The target is an N-acetyltransferase domain-containing protein.

Target sequence: MKLLKPTNEYNEQIMEYREVFLHTDEQPHGSSSLQNFASLDKWFAKVSIQEVGENLPSNRVPSSQFLSIEKGELIGFVNIRHRLNPELLLESGHIGYSVHPNKRRLGYATKQLKLALSEAQKLGLKKVLITCDKANIGSAKTIQKAGGVLENEVVSSNSGEIVQRYWVEI

Starting nanobody, numbered sequentially along the chain: QVQLAESGGGLVQPGGSLRLSCSASGGTGKIFVMGWYRQAPGKQRELVASIVMSSSQYTNYADSVKGRFTISRDNVEKRVYLEMNNLKPEDTAVYYCNARTLYAEYWGQGTQVTVSS

Every structure and every effect on binding described here comes from computation rather than experiment.

## Variant 1: Phe32 to Ile, Tyr103 to Asp

With Phe32 to Ile in CDR1 and Tyr103 to Asp in CDR3, predicted binding is essentially unchanged relative to the starting design, which remains the incumbent, the best design so far. Phe32 lies against target Glu12, Met15 and Glu16, whereas the smaller Ile keeps only Glu12. Asp103 just grazes target Asp41. The nanobody shifts, gaining a salt bridge from its Lys30 to target Glu12 but losing Val52's contact with target Val20, so gains and losses may cancel.

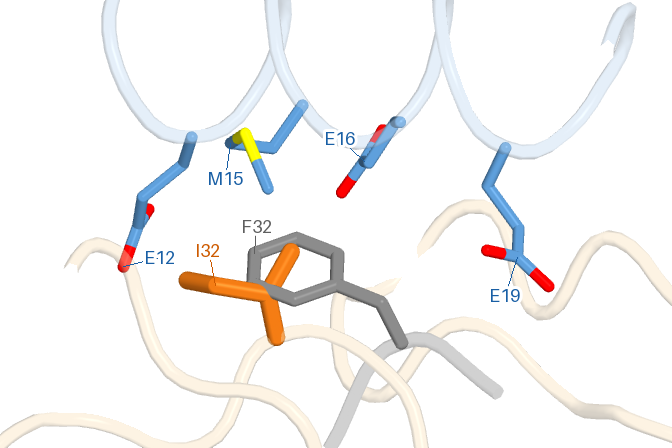
Phe32 to Ile, with the old side chain gray, the new one orange, and target Glu12, Met15, Glu16 and Glu19 blue. These views use one predicted model apiece and draw its polar contacts as dashes; the text follows the consensus of the predictions, so the two can differ.

## Variant 2: Phe32 to Ser, Ser50 to His

The variant combining Phe32 to Ser with Ser50 to His has a lower estimated affinity than the incumbent. It has no reliable modelled pose, so we can reason only from the old contacts. Serine cannot cover the target helix as Phe32 does, and a bulkier residue at CDR2 position 50 may disrupt the hydrogen bond to target His23. Either could explain the loss.

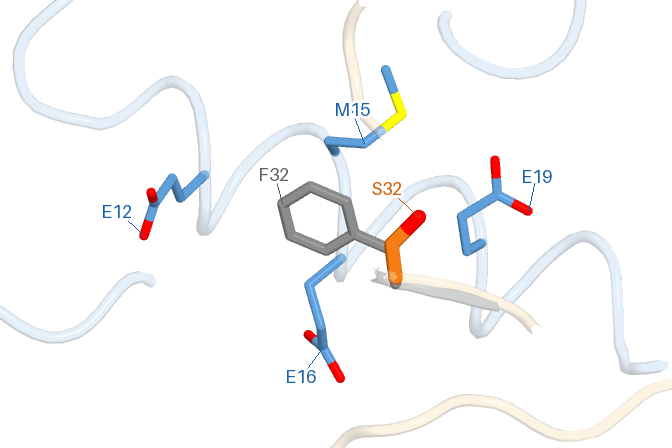
Phe32 to Ser, overlaid on the incumbent's pose beside target Glu12, Met15, Glu16 and Glu19.

## Variant 3: Ser54 to Thr, Ser55 to Arg

What Ser54 to Thr and Ser55 to Arg do together is reduce predicted binding. In the incumbent's CDR2, Ser54 hydrogen-bonds to target Glu16, and Ser55 brushes target Asn102. Larger side chains may crowd this part of the loop, although the variant cannot be placed well enough to tell.

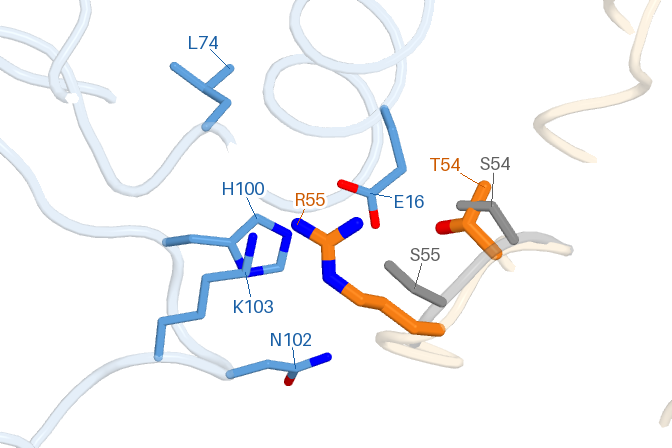
Ser54 to Thr and Ser55 to Arg, overlaid on the incumbent's pose near target Glu16, His100, Asn102 and Lys103.

## Variant 4: Tyr58 to Arg, Leu102 to Thr

With Tyr58 to Arg in CDR2 and Leu102 to Thr in CDR3, modelled binding deteriorates relative to the incumbent. Tyr58 rests on target Val20, His23 and Thr24 and hydrogen-bonds to target Asn102, while the binder's Leu102 meets target Met15 and Leu40. No dependable pose emerges, but more polar replacements plausibly weaken the packing at one or both patches.

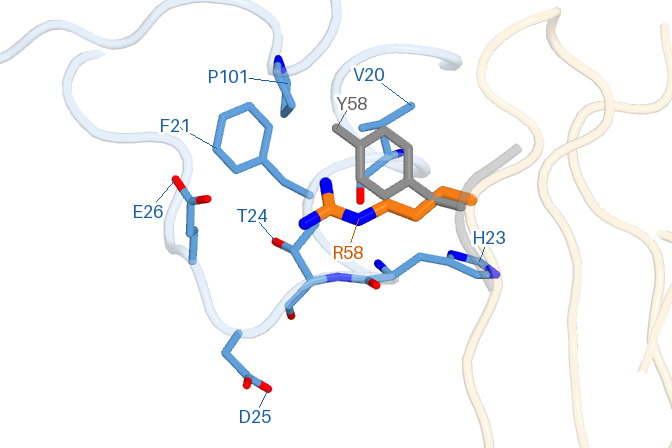
Tyr58 to Arg, superimposed on the incumbent's pose near target Val20, His23, Thr24 and Pro101.

## Variant 5: Phe32 to Tyr, Ser54 to Thr

The affinity of the variant carrying Phe32 to Tyr and Ser54 to Thr is estimated to be below the incumbent's. Both original residues touch target Glu16, and the added hydroxyl and methyl groups may not fit there. The pose is uncertain, however, and although Thr54 recurs in a weaker variant, it again has a companion that could be responsible.

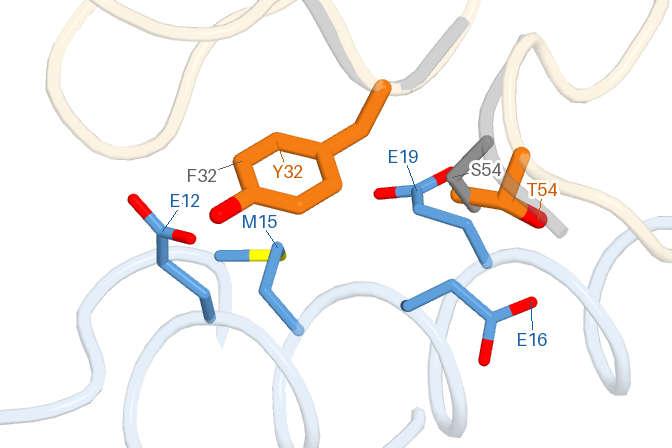
Phe32 to Tyr and Ser54 to Thr, overlaid on the incumbent's pose beside target Glu12, Met15, Glu16 and Glu19.

## Variant 6: Gly29 to Ser, Ser55 to Pro

The net effect of Gly29 to Ser in CDR1 and Ser55 to Pro in CDR2 is to reduce computed binding. Gly29 has no lasting target contact, Ser55 has very little, and the variant lacks a trustworthy pose, so contacts offer no explanation. Removing glycine and introducing proline both restrict the backbone, which might distort either loop.

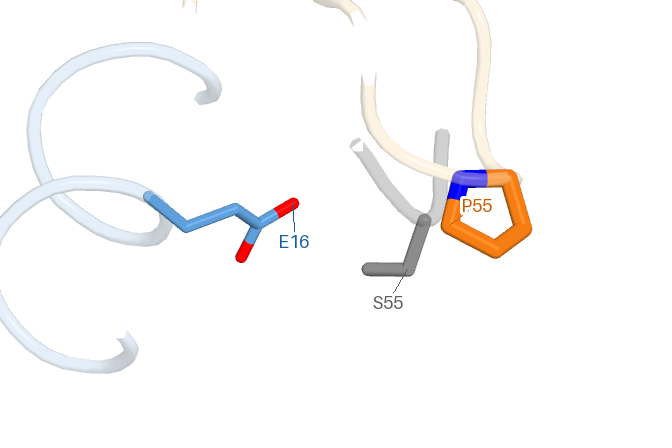
Ser55 to Pro, superimposed on the incumbent's pose near target Glu16.

## Variant 7: Ile51 to Leu, Tyr103 to Asp

With Ile51 to Leu in CDR2 and Tyr103 to Asp in CDR3, predicted binding improves greatly, and this variant becomes the incumbent. Residue 51 only grazes target His23 before and after, and residue 103 has no steady partner in either form. Elsewhere, Tyr58 gains packing against target Asn102. That hardly explains so large a gain, which may reflect how the loops settle. Asp103 also appears in the neutral first variant, and neither substitution can be credited alone.

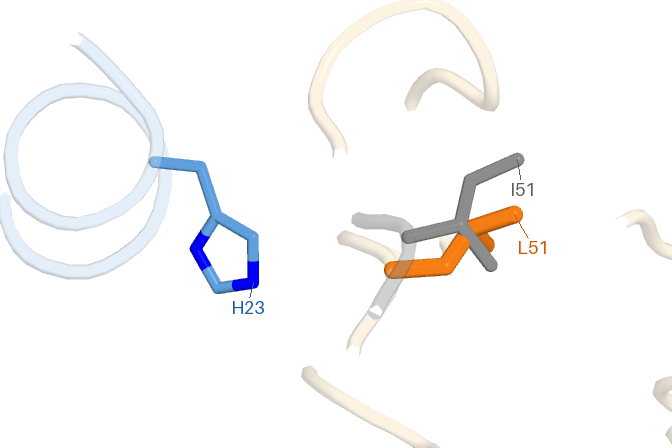
Ile51 to Leu beside target His23.

## Variant 8: Thr101 to Ile

The Thr101 to Ile variant's affinity is estimated to be far higher than the incumbent's, so it takes over, carrying Leu51 and Asp103 with it. Neither side chain at this CDR3 position makes a stable target contact. Yet Ser55 gains a hydrogen bond to target Asn102, and framework Asn60 gains one to the backbone of target Leu22, while Ser54 loses its packing against target Glu16. The single substitution owns this improvement, and probably acts indirectly, perhaps by shaping CDR3 so that the nanobody seats better.

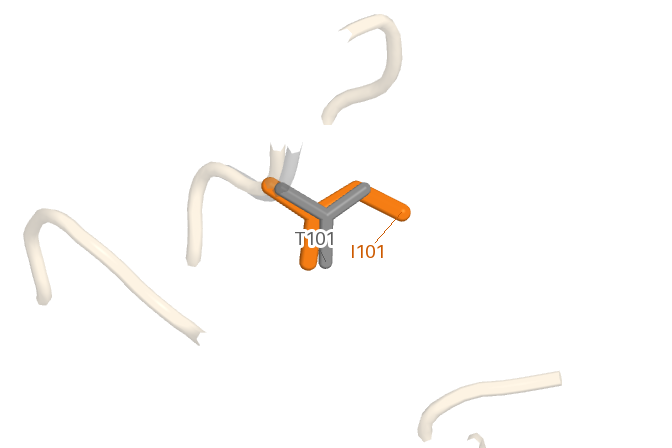
Thr101 to Ile, with no target residue near enough to draw.

## Variant 9: Tyr58 to Asn, Leu102 to Phe

What Tyr58 to Asn and Leu102 to Phe do is sharply reduce predicted binding. In the incumbent, Tyr58 spans target Val20, Thr24, Pro101 and Asn102, and the binder's Leu102 lies against target Asn11 and Met15. Asparagine is probably too small and polar to replace the ring, and phenylalanine may be too bulky for the leucine site. There is no reliable pose to confirm either idea.

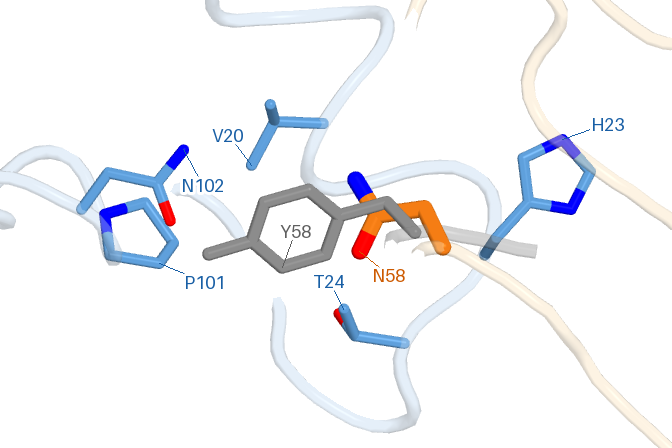
Tyr58 to Asn among target Val20, His23, Thr24, Pro101 and Asn102.

## Variant 10: Arg100 to Phe, Leu102 to Tyr

With Arg100 to Phe and Leu102 to Tyr, both in CDR3, modelled binding deteriorates severely relative to the incumbent. Phenylalanine cannot reproduce Arg100's salt bridge to target Glu19, and tyrosine again puts a ring where leucine meets target Asn11 and Met15. The variant's placement is unresolved, but these rigid side chains may simply fit poorly against the helix.

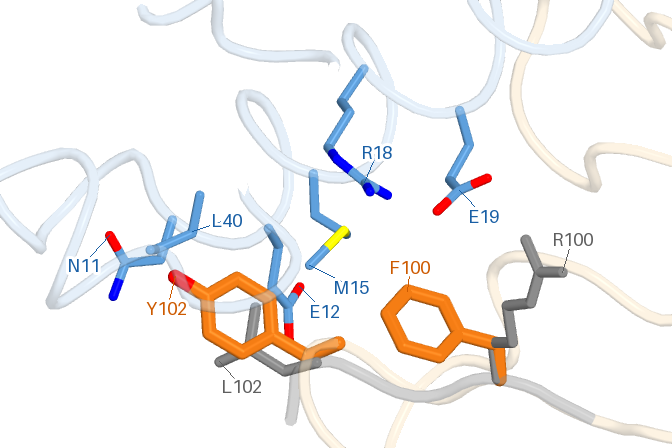
Arg100 to Phe and Leu102 to Tyr, overlaid on the incumbent's pose near target Asn11, Met15, Arg18, Glu19 and Leu40.

## Variant 11: Tyr58 to Phe, Arg100 to Lys

The variant with Tyr58 to Phe and Arg100 to Lys has an estimated affinity close to that of the incumbent, which stays in place. Phe58 loses the hydrogen bond to target Asn102 but keeps all of tyrosine's packing partners. Lys100 retains a positive charge without maintaining the salt bridge to target Glu19. This suggests that the ring matters more than its hydroxyl, and that losing the salt bridge does not by itself explain the previous variant.

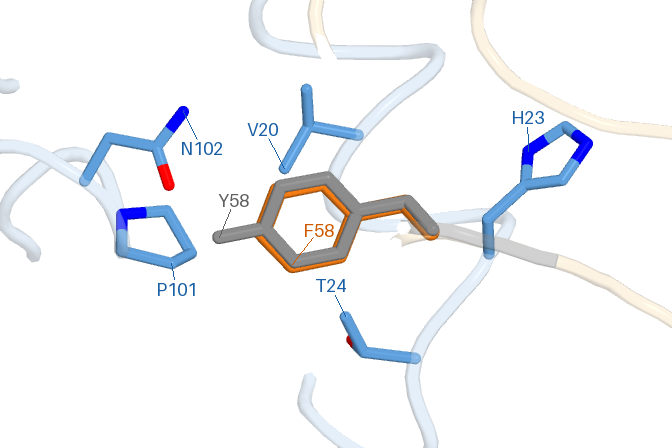
Tyr58 to Phe among target Val20, His23, Thr24, Pro101 and Asn102.

## Variant 12: Val33 to Tyr, Gln57 to Ser

The effect of Val33 to Tyr in CDR1 and Gln57 to Ser in CDR2 is to cut computed binding steeply. Val33 sits against target Glu19 and His23, where a tyrosine may have too little room. Gln57 hydrogen-bonds to target Asn102, which the shorter serine might not reach. Both explanations are tentative, since no convincing pose is found.

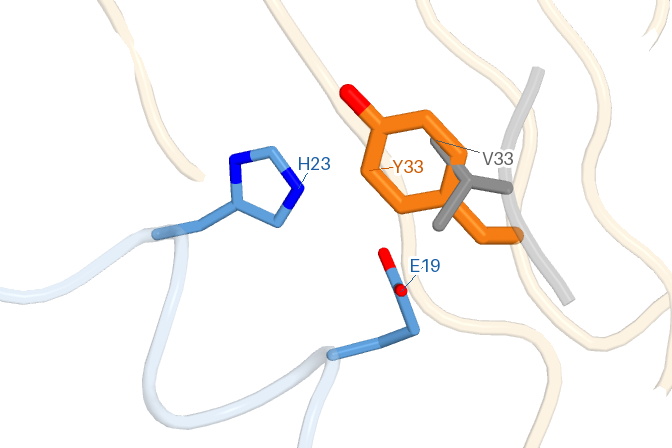
Val33 to Tyr beside target Glu19 and His23.

## Variant 13: Val33 to Ala, Asp103 to Asn

With Val33 to Ala and Asp103 to Asn, predicted binding improves, and both substitutions pass into the new incumbent. Ala33 keeps the contact with target Glu19 while giving up His23. Unlike the aspartate, Asn103 hydrogen-bonds to the backbone of target Leu40, and Arg100 gains a bond to the backbone of target Ala38. A neutral amide can donate hydrogen bonds and may be more comfortable than a carboxylate near target Asp41. The smaller alanine could also help the surfaces settle together, so the credit cannot be divided.

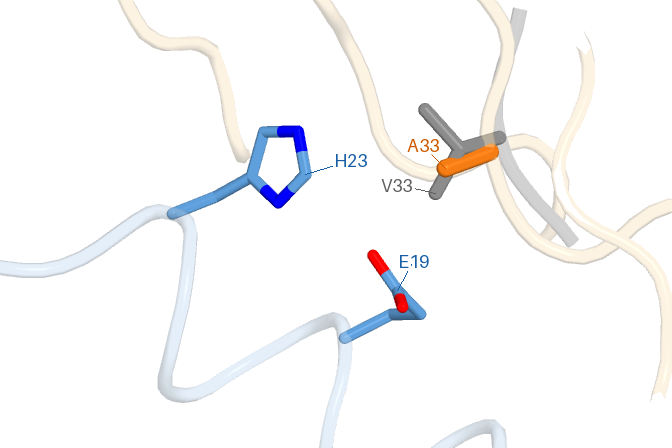
Val33 to Ala beside target Glu19 and His23.

## Variant 14: Tyr58 to Lys

The Tyr58 to Lys variant's affinity is estimated to be far below the incumbent's. Lysine touches only target His23, abandoning the patch formed by target Val20, Thr24, Pro101 and Asn102. The hydrogen bonds from Ser55 to target Asn102 and from Arg100 to target Ala38 also disappear, and new contacts made by the binder's Ser54 and Asn103 do not compensate. Because this substitution comes alone, it is the clearest evidence that the site prefers a broad ring to a flexible, charged chain.

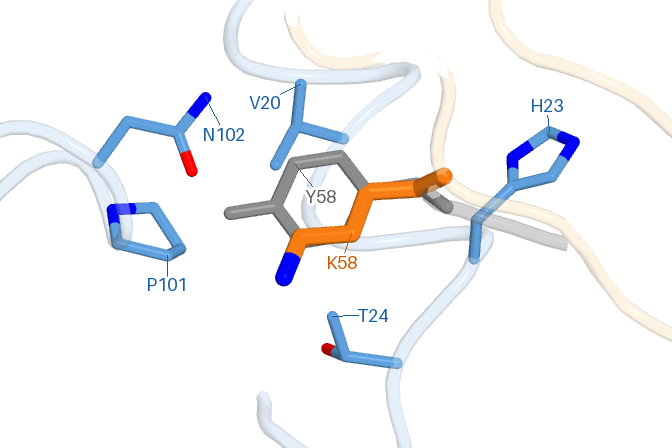
Tyr58 to Lys among target Val20, His23, Thr24, Pro101 and Asn102.

## Variant 15: Phe32 to Leu, Ala33 to Arg

What Phe32 to Leu and Ala33 to Arg do is greatly reduce predicted binding, so the incumbent stands. Arg33 forms a salt bridge with target Glu19 and reaches target His23, and Gln57 gains a hydrogen bond to target Asn102. Leu32, however, keeps only target Met15, losing Glu12 and Glu16. The lost ring, the cost of accommodating arginine, or both apparently outweigh the new interactions.

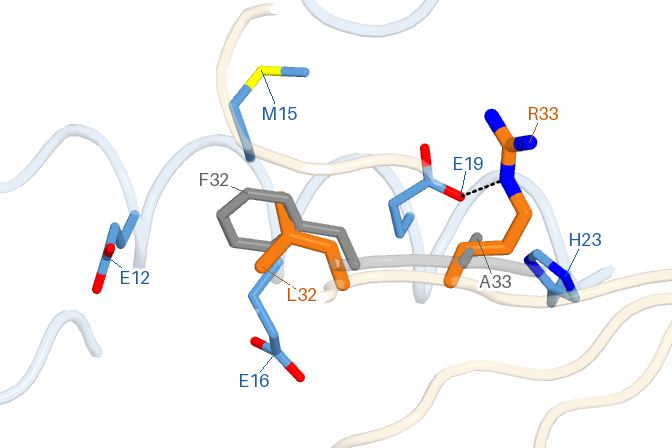
Phe32 to Leu and Ala33 to Arg beside target Glu12, Met15, Glu16, Glu19 and His23.

## The final design and what the target prefers

The best design is variant 13, predicted to bind far better than the start and modelled with a confident interface. Its net substitutions are Val33 to Ala, Ile51 to Leu, Thr101 to Ile and Tyr103 to Asn.

Final sequence: QVQLAESGGGLVQPGGSLRLSCSASGGTGKIFAMGWYRQAPGKQRELVASLVMSSSQYTNYADSVKGRFTISRDNVEKRVYLEMNNLKPEDTAVYYCNARILNAEYWGQGTQVTVSS

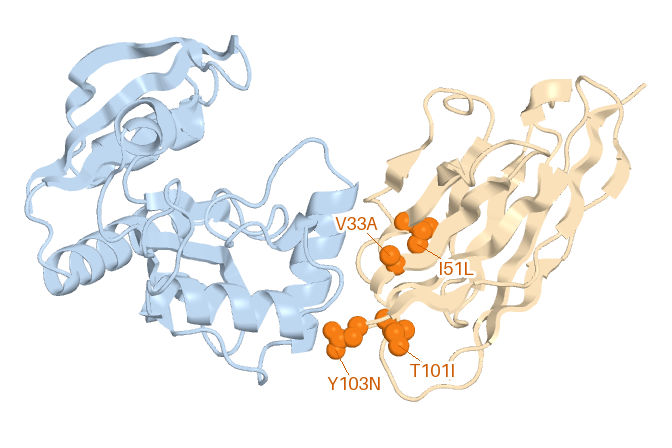
The final complex, with the target pale blue, the binder pale orange, and side chains that differ from the start as orange spheres.

The predictions favor a binder that covers the target helix from Asn11 to His23 with an aromatic ring toward each end. The evidence is strongest at binder position 58, where Tyr or Phe bridges target Val20, Thr24, Pro101 and Asn102. Phe32 covers target Glu12, Met15 and Glu16, and no variant replacing it does better, although one containing Ile holds level. Between the rings, the favored designs have a small residue at position 33, facing target Glu19.

Around this core, the binder's Val52 and Leu102 supply aliphatic packing, while Ser50, Ser54 and Ser55 hydrogen-bond to target His23, Glu16 and Asn102, respectively. In CDR3, Arg100 and Asn103 reach the target backbone at Ala38 and Leu40. Ile101 is strongly favored despite having no steady target contact, so positions beside the interface deserve attention too.

The predictions argue most directly against trading the ring at 58 for lysine. More tentatively, because the substitutions come in pairs, they disfavor Arg or Asn at 58, bulky residues at 33, aromatics at 100 and 102, and replacements for the CDR2 serines at 50, 54 and 55.